# Editing a minibinder against an Acholeplasmataceae restriction endonuclease

The binder covered a largely hydrophobic surface of a restriction endonuclease from an Acholeplasmataceae bacterium, where a strand ran beside a helical stretch bearing a few charged side chains. All structures and binding effects described here were computed, and none was measured.

Target sequence, possibly one domain of the enzyme: MMDIIKKDKNLPLKLIKDLPVLPRPYARDIYLFSTHVAGTSHAEGIDGIVRGLKEGDELRFLREPENMHDELAIAVITKKDEKIGYVPRFDNPVFARLLDAGKLLFGKIKAMSKIGNWHKIEIDIYLRD

Starting 84-residue minibinder: DEEDEDEEEESEEEIKRRLRRLVKLLLRIILILAGDDEGSEEYQAYKQLFKFVNENENSLDIDELMEIYQMLMYQLDEVLRQNR

A model of the two together, with the target as the first chain:
């Protein structure tokens, strides 16, 4: 007869104070923002790289604090460690702050198209909490 | 510069749409990072600001949006500093 829901005992997690602190039972991927990858036309080998990418592919973000053009620069990297461009400068200040604070961010390819010779790669940015 | 192209200059409406999205993002992030005590006056103040922005987003001009954006960026810096 251990119904702890009835009263002040409706907080069972507080009653289990002697257990070690468990890691969160699962990480959550929280959608934050949709944007595109800037600078794809300057990415070395981009045509070959894009042929190996598809919607839903996961992307990594790498801070470039020593980037001469933008100290808030965030490179967008494939799982094969290929740089395909950057988070747009207009968008990057908030994400740079999160990354520098140690938050886990990643991207997923939302859509890809080609207009003339340049690749438009749209991405969703997630926080892994 | 890392932008892929500079097609035509962004219109004021496009800039406002990007700022609205960034303001909402900042508010969501601040609420996520402070999500310990929903009853606190600070948390409730950000929720009220989020509601205000959602209800008035089409009537805010670019200067107002930029002011809110800069204020929230400052607040994010404070939240991140305190959570370290």
């Amino acid at each position: 007869m251990m119904d702890i829901i009835k009263k002040d005992k409706n907080l069972p997690l507080k009653l289990i104070k002697d257990l070690p602190v468990l890691p969160r039972p699962y990480a959550r991927d929280i959608y934050l923002f949709s944007t595109h990858v800037a600078g794809t036309s300057h990415a070395e080998g981009i045509d070959g790289i894009v042929r190996g990418l598809k919607e839903g592919d996961e992307l990594r973000f790498l801070r470039e604090p020593e980037n001469m053009h933008d100290e808030l620069a965030i490179a967008v990297i494939t799982k094969k460690d290929e740089k395909i461009g950057y988070v747009p400068r207009f968008d990057n200040p908030v994400f740079a702050r999160l990354l520098d604070a140690g938050k886990l961010l990643f991207g997923k390819i939302k859509a890809m198209s080609k207009i003339g010779n340049w690749h438009k790669i749209e991405i969703d940015i997630y926080l892994r909490d | 510069d890392e932008e892929d192209e500079d097609e035509e200059e962004e219109s004021e409406e496009e800039i406002k749409r990007r700022l609205r999205r960034l303001v909402k993002l900042l508010l969501r992030i601040i609420l996520i990072l402070a999500g310990d005590d929903e009853g606190s006056e600070e948390y409730q103040a950000y929720k009220q600001l989020f509601k205000f922005v959602n209800e008035n987003e089409n009537s805010l001009d670019i200067d107002e949006l930029m002011e809110i954006y800069q204020m929230l960026m400052y607040q994010l810096d404070e939240v991140l500093r305190q959570n370290r």

In the starting model, the binder's second helix lay across target Leu32, Phe33, Phe90, Val94, Phe95 and Leu98, while its fourth helix met target Val94, Arg97 and Ala101. Each mutant was made from the template, meaning the best design so far, and compared with it. Edits always refer to the binder.

## p.Glu2Gln

The p.Glu2Gln mutant was predicted to bind about as well as the template. Glu2, in the acidic first helix, had only grazed target Gly39, His69 and Arg89, and the neutral Gln made no lasting contact. Binder Asp1 gained a backbone hydrogen bond to target His42, without evident benefit. The edit was not kept.

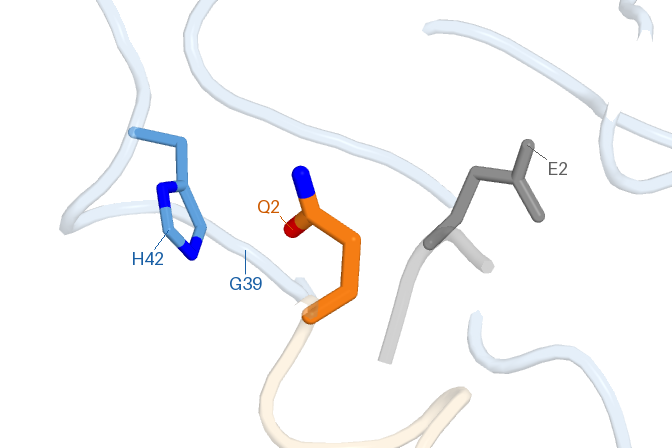
The p.Glu2Gln site near target Gly39 and His42, with the old side chain gray, the new one orange and target residues blue. The close-ups each come from a single predicted structure, whose polar contacts are dashed; the text follows the consensus of the predictions, so the two can differ.

## p.Asp1Glu and p.Leu76Trp

I read p.Asp1Glu with p.Leu76Trp as a large loss for predicted binding. Position 1 gave up only a faint touch on target His69. In the fourth helix, Leu76 had rested against target Arg97, and Trp reached Leu98 as well, but the binder moved and its Asp77 and Leu80 stopped packing against Arg97. The bulky ring may have displaced its neighbours, although the edits were not separated. Both were dropped.

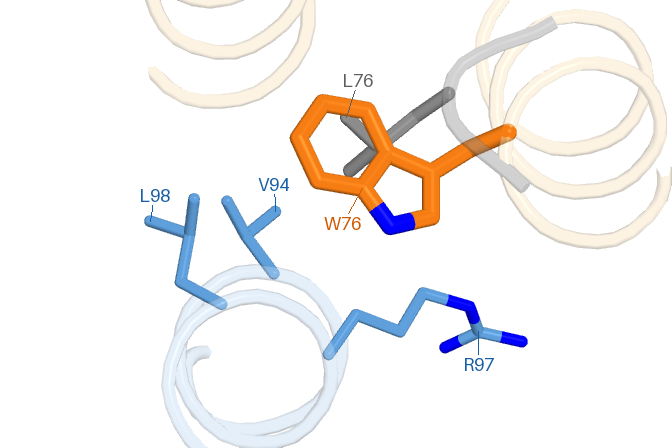
The p.Leu76Trp site with target Val94, Arg97 and Leu98.

## p.Leu26Lys

The p.Leu26Lys mutant showed reduced binding in the prediction. Leu26, in the second helix, had sat against target Val94. Lys scarcely reached that residue, and binder Met73 lost it too as the pose changed. A charged side chain was probably a poor cover for this nonpolar spot, and Leu stayed.

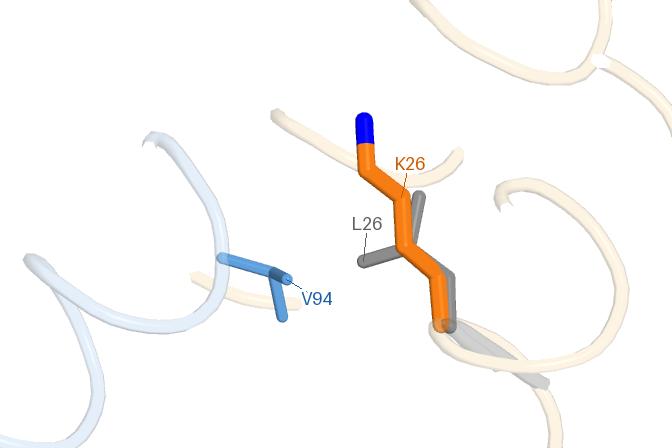
The p.Leu26Lys site with target Val94.

## p.Leu26Ile

Against the template, p.Leu26Ile was predicted to bind tighter. Ile kept the hydrophobic contact with target Val94. The binder settled differently, so that its Leu80 reached target Leu98 while its Leu76 eased away from Arg97. The branching of Ile close to the backbone may have seated the helices better. This mutant became the template.

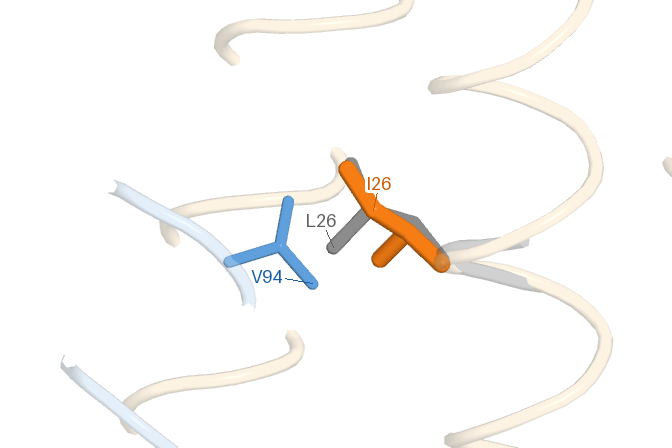
The p.Leu26Ile site with target Val94.

## p.Leu80Thr

As modelled, p.Leu80Thr was a loss for binding. Leu80, late in the fourth helix, had spanned target Arg97, Leu98 and Ala101, whereas Thr retained only Ala101. Binder Leu76 returned to Arg97, but that apparently did not make up for a shorter, more polar side chain. The edit was discarded.

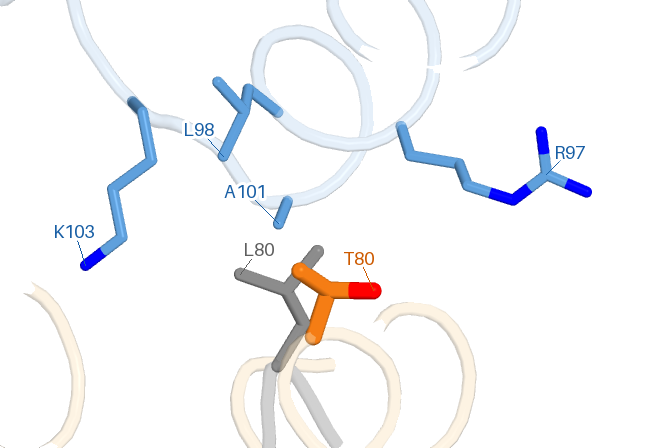
The p.Leu80Thr site with target Arg97, Leu98, Ala101 and Lys103.

## p.Glu3Asp and p.Leu76Gln

The mutant carrying p.Glu3Asp and p.Leu76Gln showed sharply reduced predicted binding. Position 3 had no stable contact in either form. Leu76 had only skimmed target Val94 and Arg97; Gln lay against both and hydrogen-bonded to the Val94 backbone, while binder Met73 lost Val94. Burying a polar amide may have cost more than the new bond returned. Neither edit was kept.

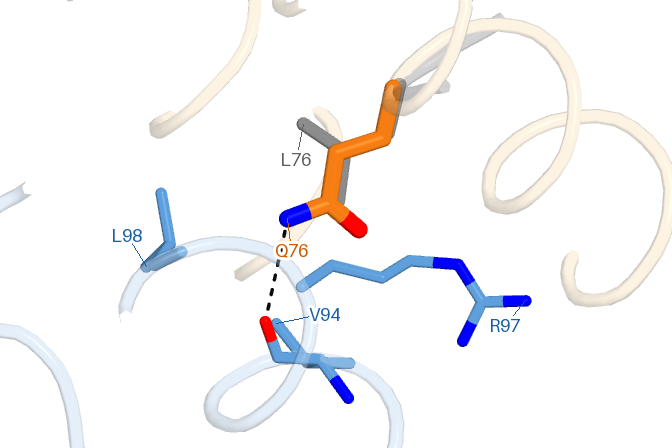
The p.Leu76Gln site with target Val94, Arg97 and Leu98.

## p.Arg18Ile and p.Ile32Thr

With p.Arg18Ile and p.Ile32Thr together, binding was predicted to be weaker. Both sit in the second helix. Ile18 still met target Phe90 but could not replace the salt bridge from Arg18 to target Asp91, and Thr32 only brushed target Ile30, which Ile32 had covered. Binder Leu19 and Leu22 also slipped off Phe90, and binder Arg28 lost its hydrogen bond to the target Tyr31 backbone. Either edit could have been responsible, and both were dropped.

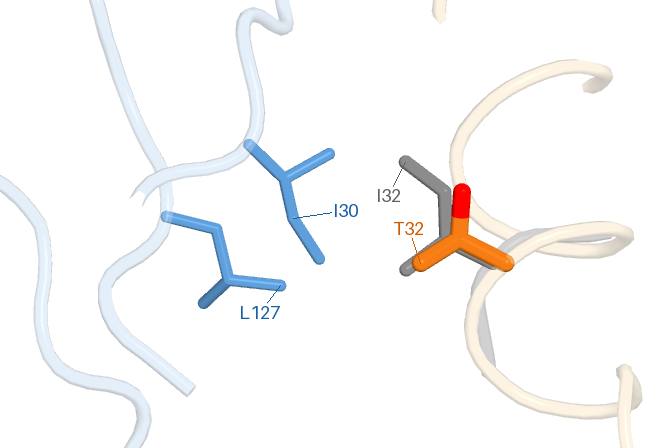
The p.Ile32Thr site with target Ile30 and Leu127.

## p.Met73Tyr and p.Asp77Glu

To my eye, p.Met73Tyr with p.Asp77Glu was a predicted loss. Met73, in the fourth helix, had touched target Pro93, Val94 and Arg97, and Tyr lost Val94. Glu77 preserved the salt bridge that Asp77 had made to target Arg97. A rigid ring may have fitted less well than flexible Met, though the longer acid could also have contributed. The template stood.

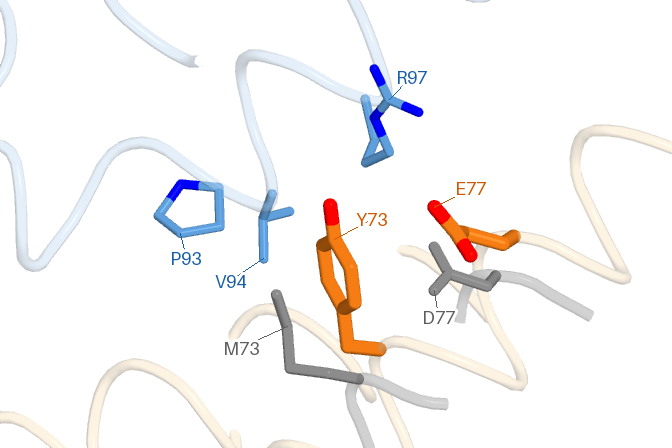
The p.Met73Tyr and p.Asp77Glu sites with target Pro93, Val94 and Arg97.

## p.Asp6Thr and p.Leu80His

The p.Asp6Thr and p.Leu80His mutant showed greatly reduced binding in the model. Position 6 lost a marginal contact with target His42. His80 lay against target Asp100 and Ala101, giving up Arg97 and Leu98, and binder Leu25 came off target Val94. The result echoed Thr80 and suggested a need for aliphatic reach there, although the accompanying edit left some doubt. Both were set aside.

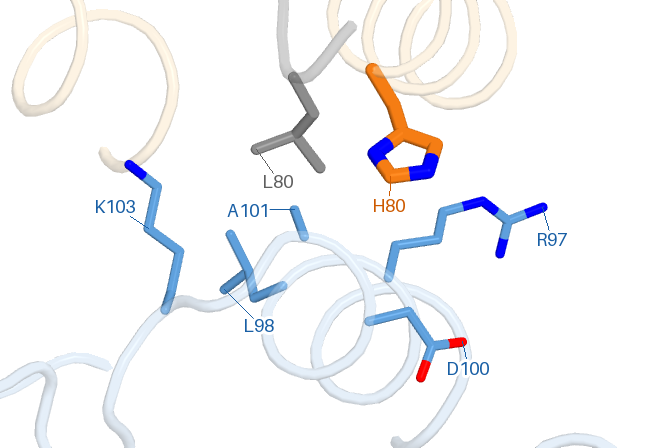
The p.Leu80His site with target Arg97, Leu98, Asp100, Ala101 and Lys103.

## p.Asp6Gln and p.Leu25Phe

Combining p.Asp6Gln and p.Leu25Phe gave much weaker predicted binding. Gln6 lost the light touch on target His42. Phe25, in the middle of the second helix, met the same target residues as Leu had: Leu32, Phe33, Val94 and Phe95. The contacts did not explain the drop. Crowding by the ring was plausible, but neither edit was tested alone, and neither was kept.

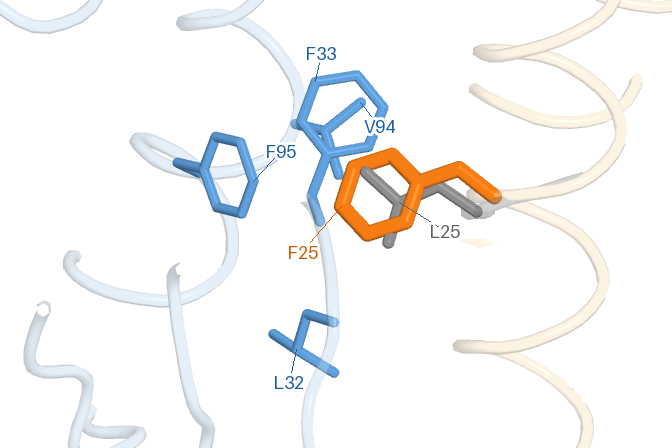
The p.Leu25Phe site with target Leu32, Phe33, Val94 and Phe95.

## p.Glu7Tyr

For predicted binding, p.Glu7Tyr was a non-event. Neither Glu nor Tyr at this first-helix position held a contact with the target, so the aromatic ring presumably had nothing to bury itself against. Glu7 remained.

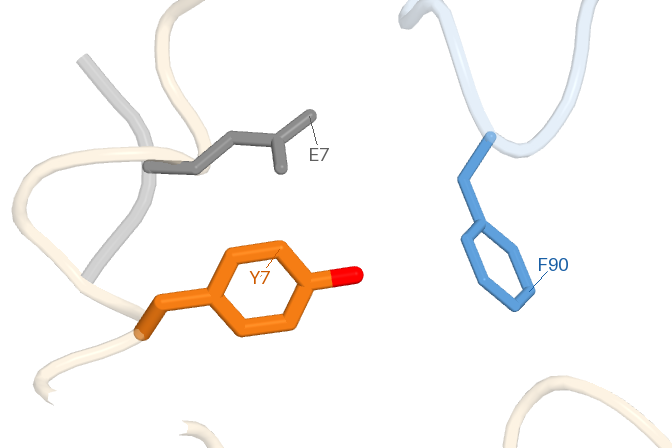
The p.Glu7Tyr site with target Phe90.

## p.Leu22Val and p.Asp77Ile

The mutant with p.Leu22Val and p.Asp77Ile showed reduced predicted binding. Leu22, in the second helix, had bridged target Phe33 and Phe90, and the shorter Val reached only Phe90. Ile77 still leaned on target Arg97 but had no charge for a salt bridge. Losing that pairing was a plausible cost, though it could not be separated from the change at 22. Both edits were dropped.

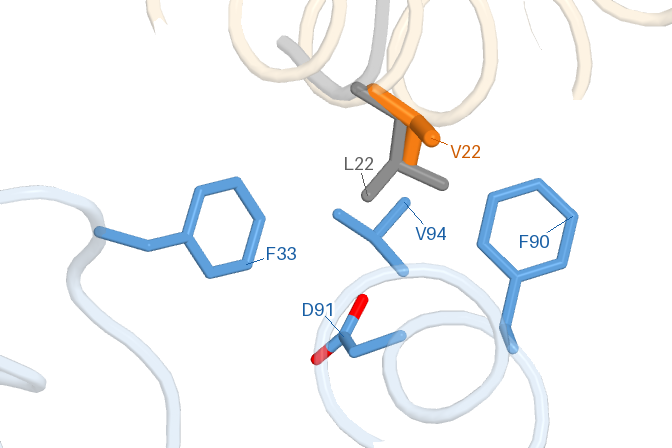
The p.Leu22Val site with target Phe33, Phe90, Asp91 and Val94.

## p.Asp4Leu and p.Arg21Trp

Next to the template, p.Asp4Leu with p.Arg21Trp was predicted to bind more weakly. Position 4 stayed clear of the target. Arg21, in the second helix, had lain along target Phe33 while hydrogen-bonding to the Ser34 backbone, and Trp kept only the Phe33 contact. The missing bond was the likelier cause, without being isolated. The pair was not carried forward.

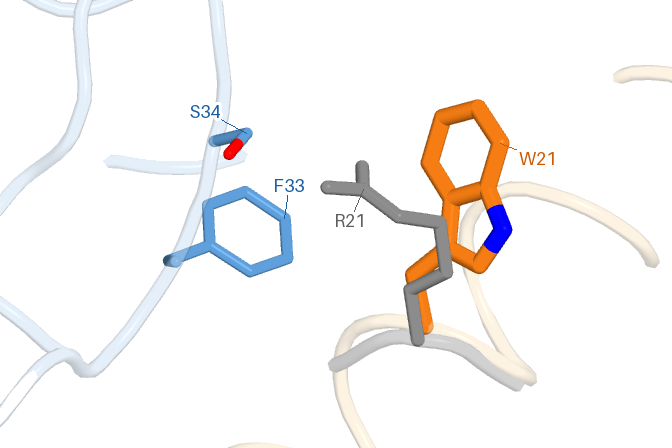
The p.Arg21Trp site with target Phe33 and Ser34.

## p.Asp4Gln and p.Leu76Asp

I took p.Asp4Gln with p.Leu76Asp as a large predicted loss. Gln4 picked up a slight contact with target Ser41. Asp76 only grazed target Arg97 and formed no salt bridge. Binder Leu25 and Met73 both lost target Val94, and binder Leu80 lost target Ala101. A carboxylate beside this hydrophobic patch may have unsettled the surrounding packing. The template was unchanged.

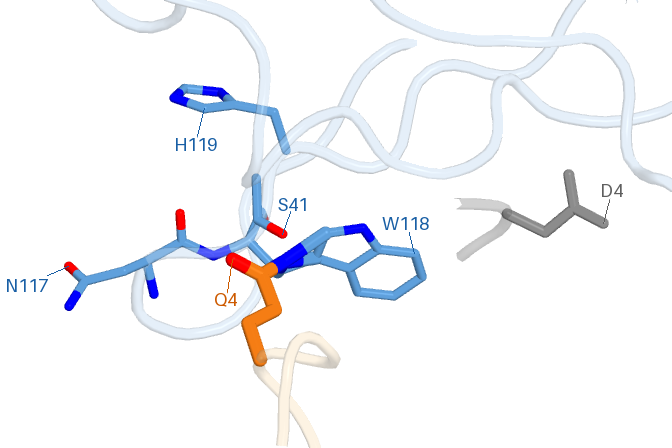
The p.Asp4Gln site with target Ser41, Asn117, Trp118 and His119.

## p.Glu3Asp

On its own, p.Glu3Asp showed essentially unchanged predicted binding and was not kept. Glu3 had held no contact, and Asp merely brushed target Gly39. Since the template was the same as when this edit accompanied p.Leu76Gln, that earlier large loss most likely came from Gln76.

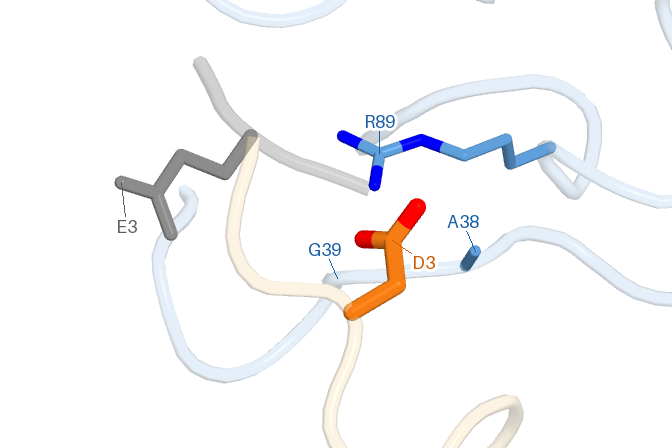
The p.Glu3Asp site with target Ala38, Gly39 and Arg89.

## p.Leu22Gln

The p.Leu22Gln mutant and the template were predicted to bind about equally. Gln gave up target Phe33, stayed against Phe90 and added a hydrogen bond to Asp91, while binder Ile29 reached target Leu32. The gains may have offset the loss, which suggested that the Phe33 contact from this position was replaceable. Leu22 was retained.

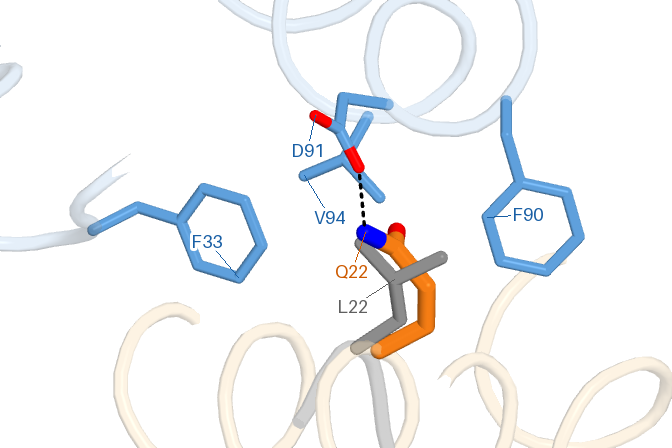
The p.Leu22Gln site with target Phe33, Phe90, Asp91 and Val94.

## p.Asp4Glu and p.Glu5Asn

As I saw it, p.Asp4Glu with p.Glu5Asn made no real difference to predicted binding. Position 4 remained away from the target, and Asn5 lost the contact Glu5 had made with target Ala38. That peripheral contact seemed to matter little. Neither edit was adopted.

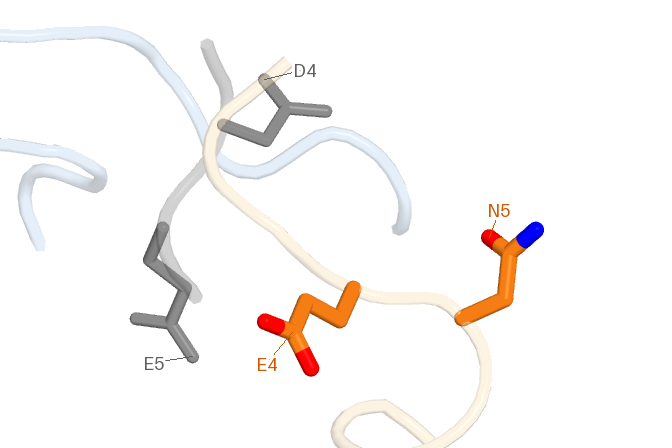
The p.Asp4Glu and p.Glu5Asn sites, with no target residue close enough to draw.

## p.Gly35Ala and p.Met73Leu

The p.Gly35Ala and p.Met73Leu mutant showed improved binding in the prediction. Position 35, in a loop, had no settled target contact as Gly or Ala. Leu73 kept the contacts of Met with target Pro93, Val94 and Arg97, and as the binder adjusted, its Ile29 reached target Leu32 and its Leu76 rested on target Arg97. Leu may have fitted more snugly, or Ala may have stiffened the loop; the credit could not be divided. Both edits entered the template.

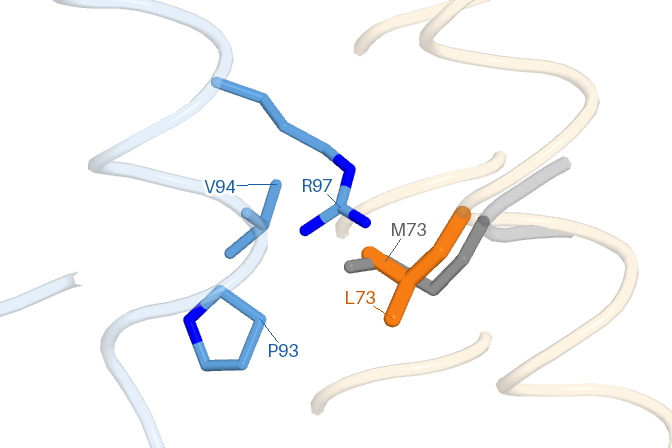
The p.Met73Leu site with target Pro93, Val94 and Arg97.

## p.Glu9Asn

Compared with the new template, p.Glu9Asn was predicted to bind about the same. This loop position had no persistent target contact before or after, so removing its charge presumably changed little at the interface. The edit was not kept.

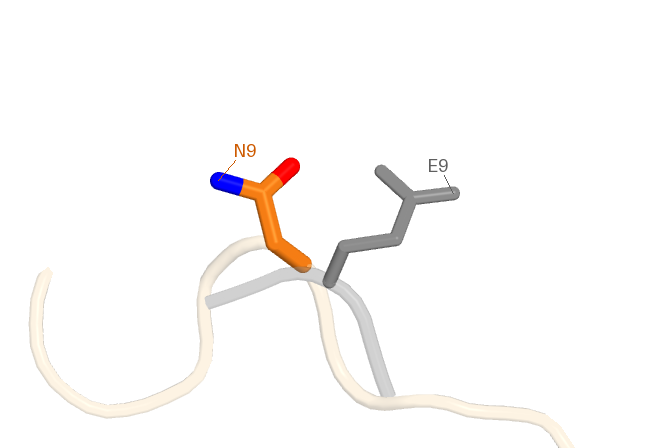
The p.Glu9Asn site, with no target residue close enough to draw.

## The final design

The best design carried p.Leu26Ile, p.Gly35Ala and p.Met73Leu. It was predicted to bind better than the starting design, and its interface was modelled with confidence.

Final sequence: DEEDEDEEEESEEEIKRRLRRLVKLILRIILILAADDEGSEEYQAYKQLFKFVNENENSLDIDELMEIYQMLLYQLDEVLRQNR

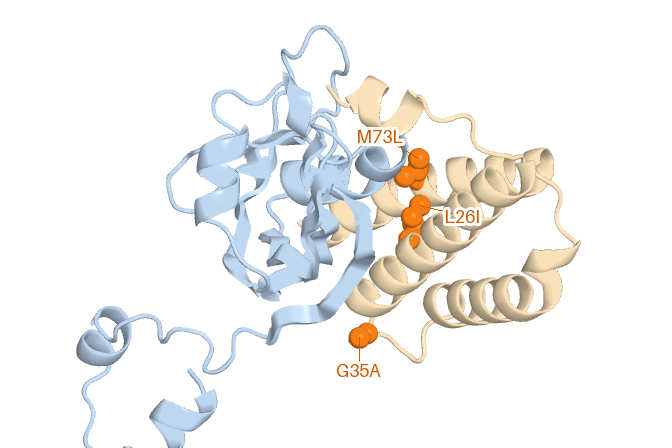
The final complex, with the target pale blue, the binder pale orange and the side chains changed by p.Leu26Ile, p.Gly35Ala and p.Met73Leu as orange spheres.

## What the predictions favor on this target

The predictions favor medium-sized aliphatic side chains around target Val94 and Leu98: binder Leu25, Ile26, Ile29, Leu73, Leu76 and Leu80. Single edits supported Ile over Leu over Lys at 26, and Leu over Thr at 80. Every mutant that replaced Leu76, whether with Trp, Gln or Asp, had far weaker predicted binding, although each carried a second edit. Aromatic rings at 25, 73 and 76, and His at 80, appeared only in paired mutants predicted to bind worse, so they are best avoided.

Around that core, the models favor keeping binder Arg18 paired with target Asp91, binder Asp77 paired with target Arg97, and binder Arg21 and Arg28 bonded to the backbone of the target strand. Support for these came from paired edits or, for Arg28, from the modelled contacts alone. Binder Ile15, Leu19 and Leu22 covered target Phe90, with Gln tolerated at 22, and binder Ile32 covered target Ile30.

Edits confined to the acidic N-terminal stretch left predicted binding about the same. The predictions favor preserving the close hydrophobic fit of the second and fourth helices, and avoiding added bulk or polarity around target Val94, even where it brings a new hydrogen bond.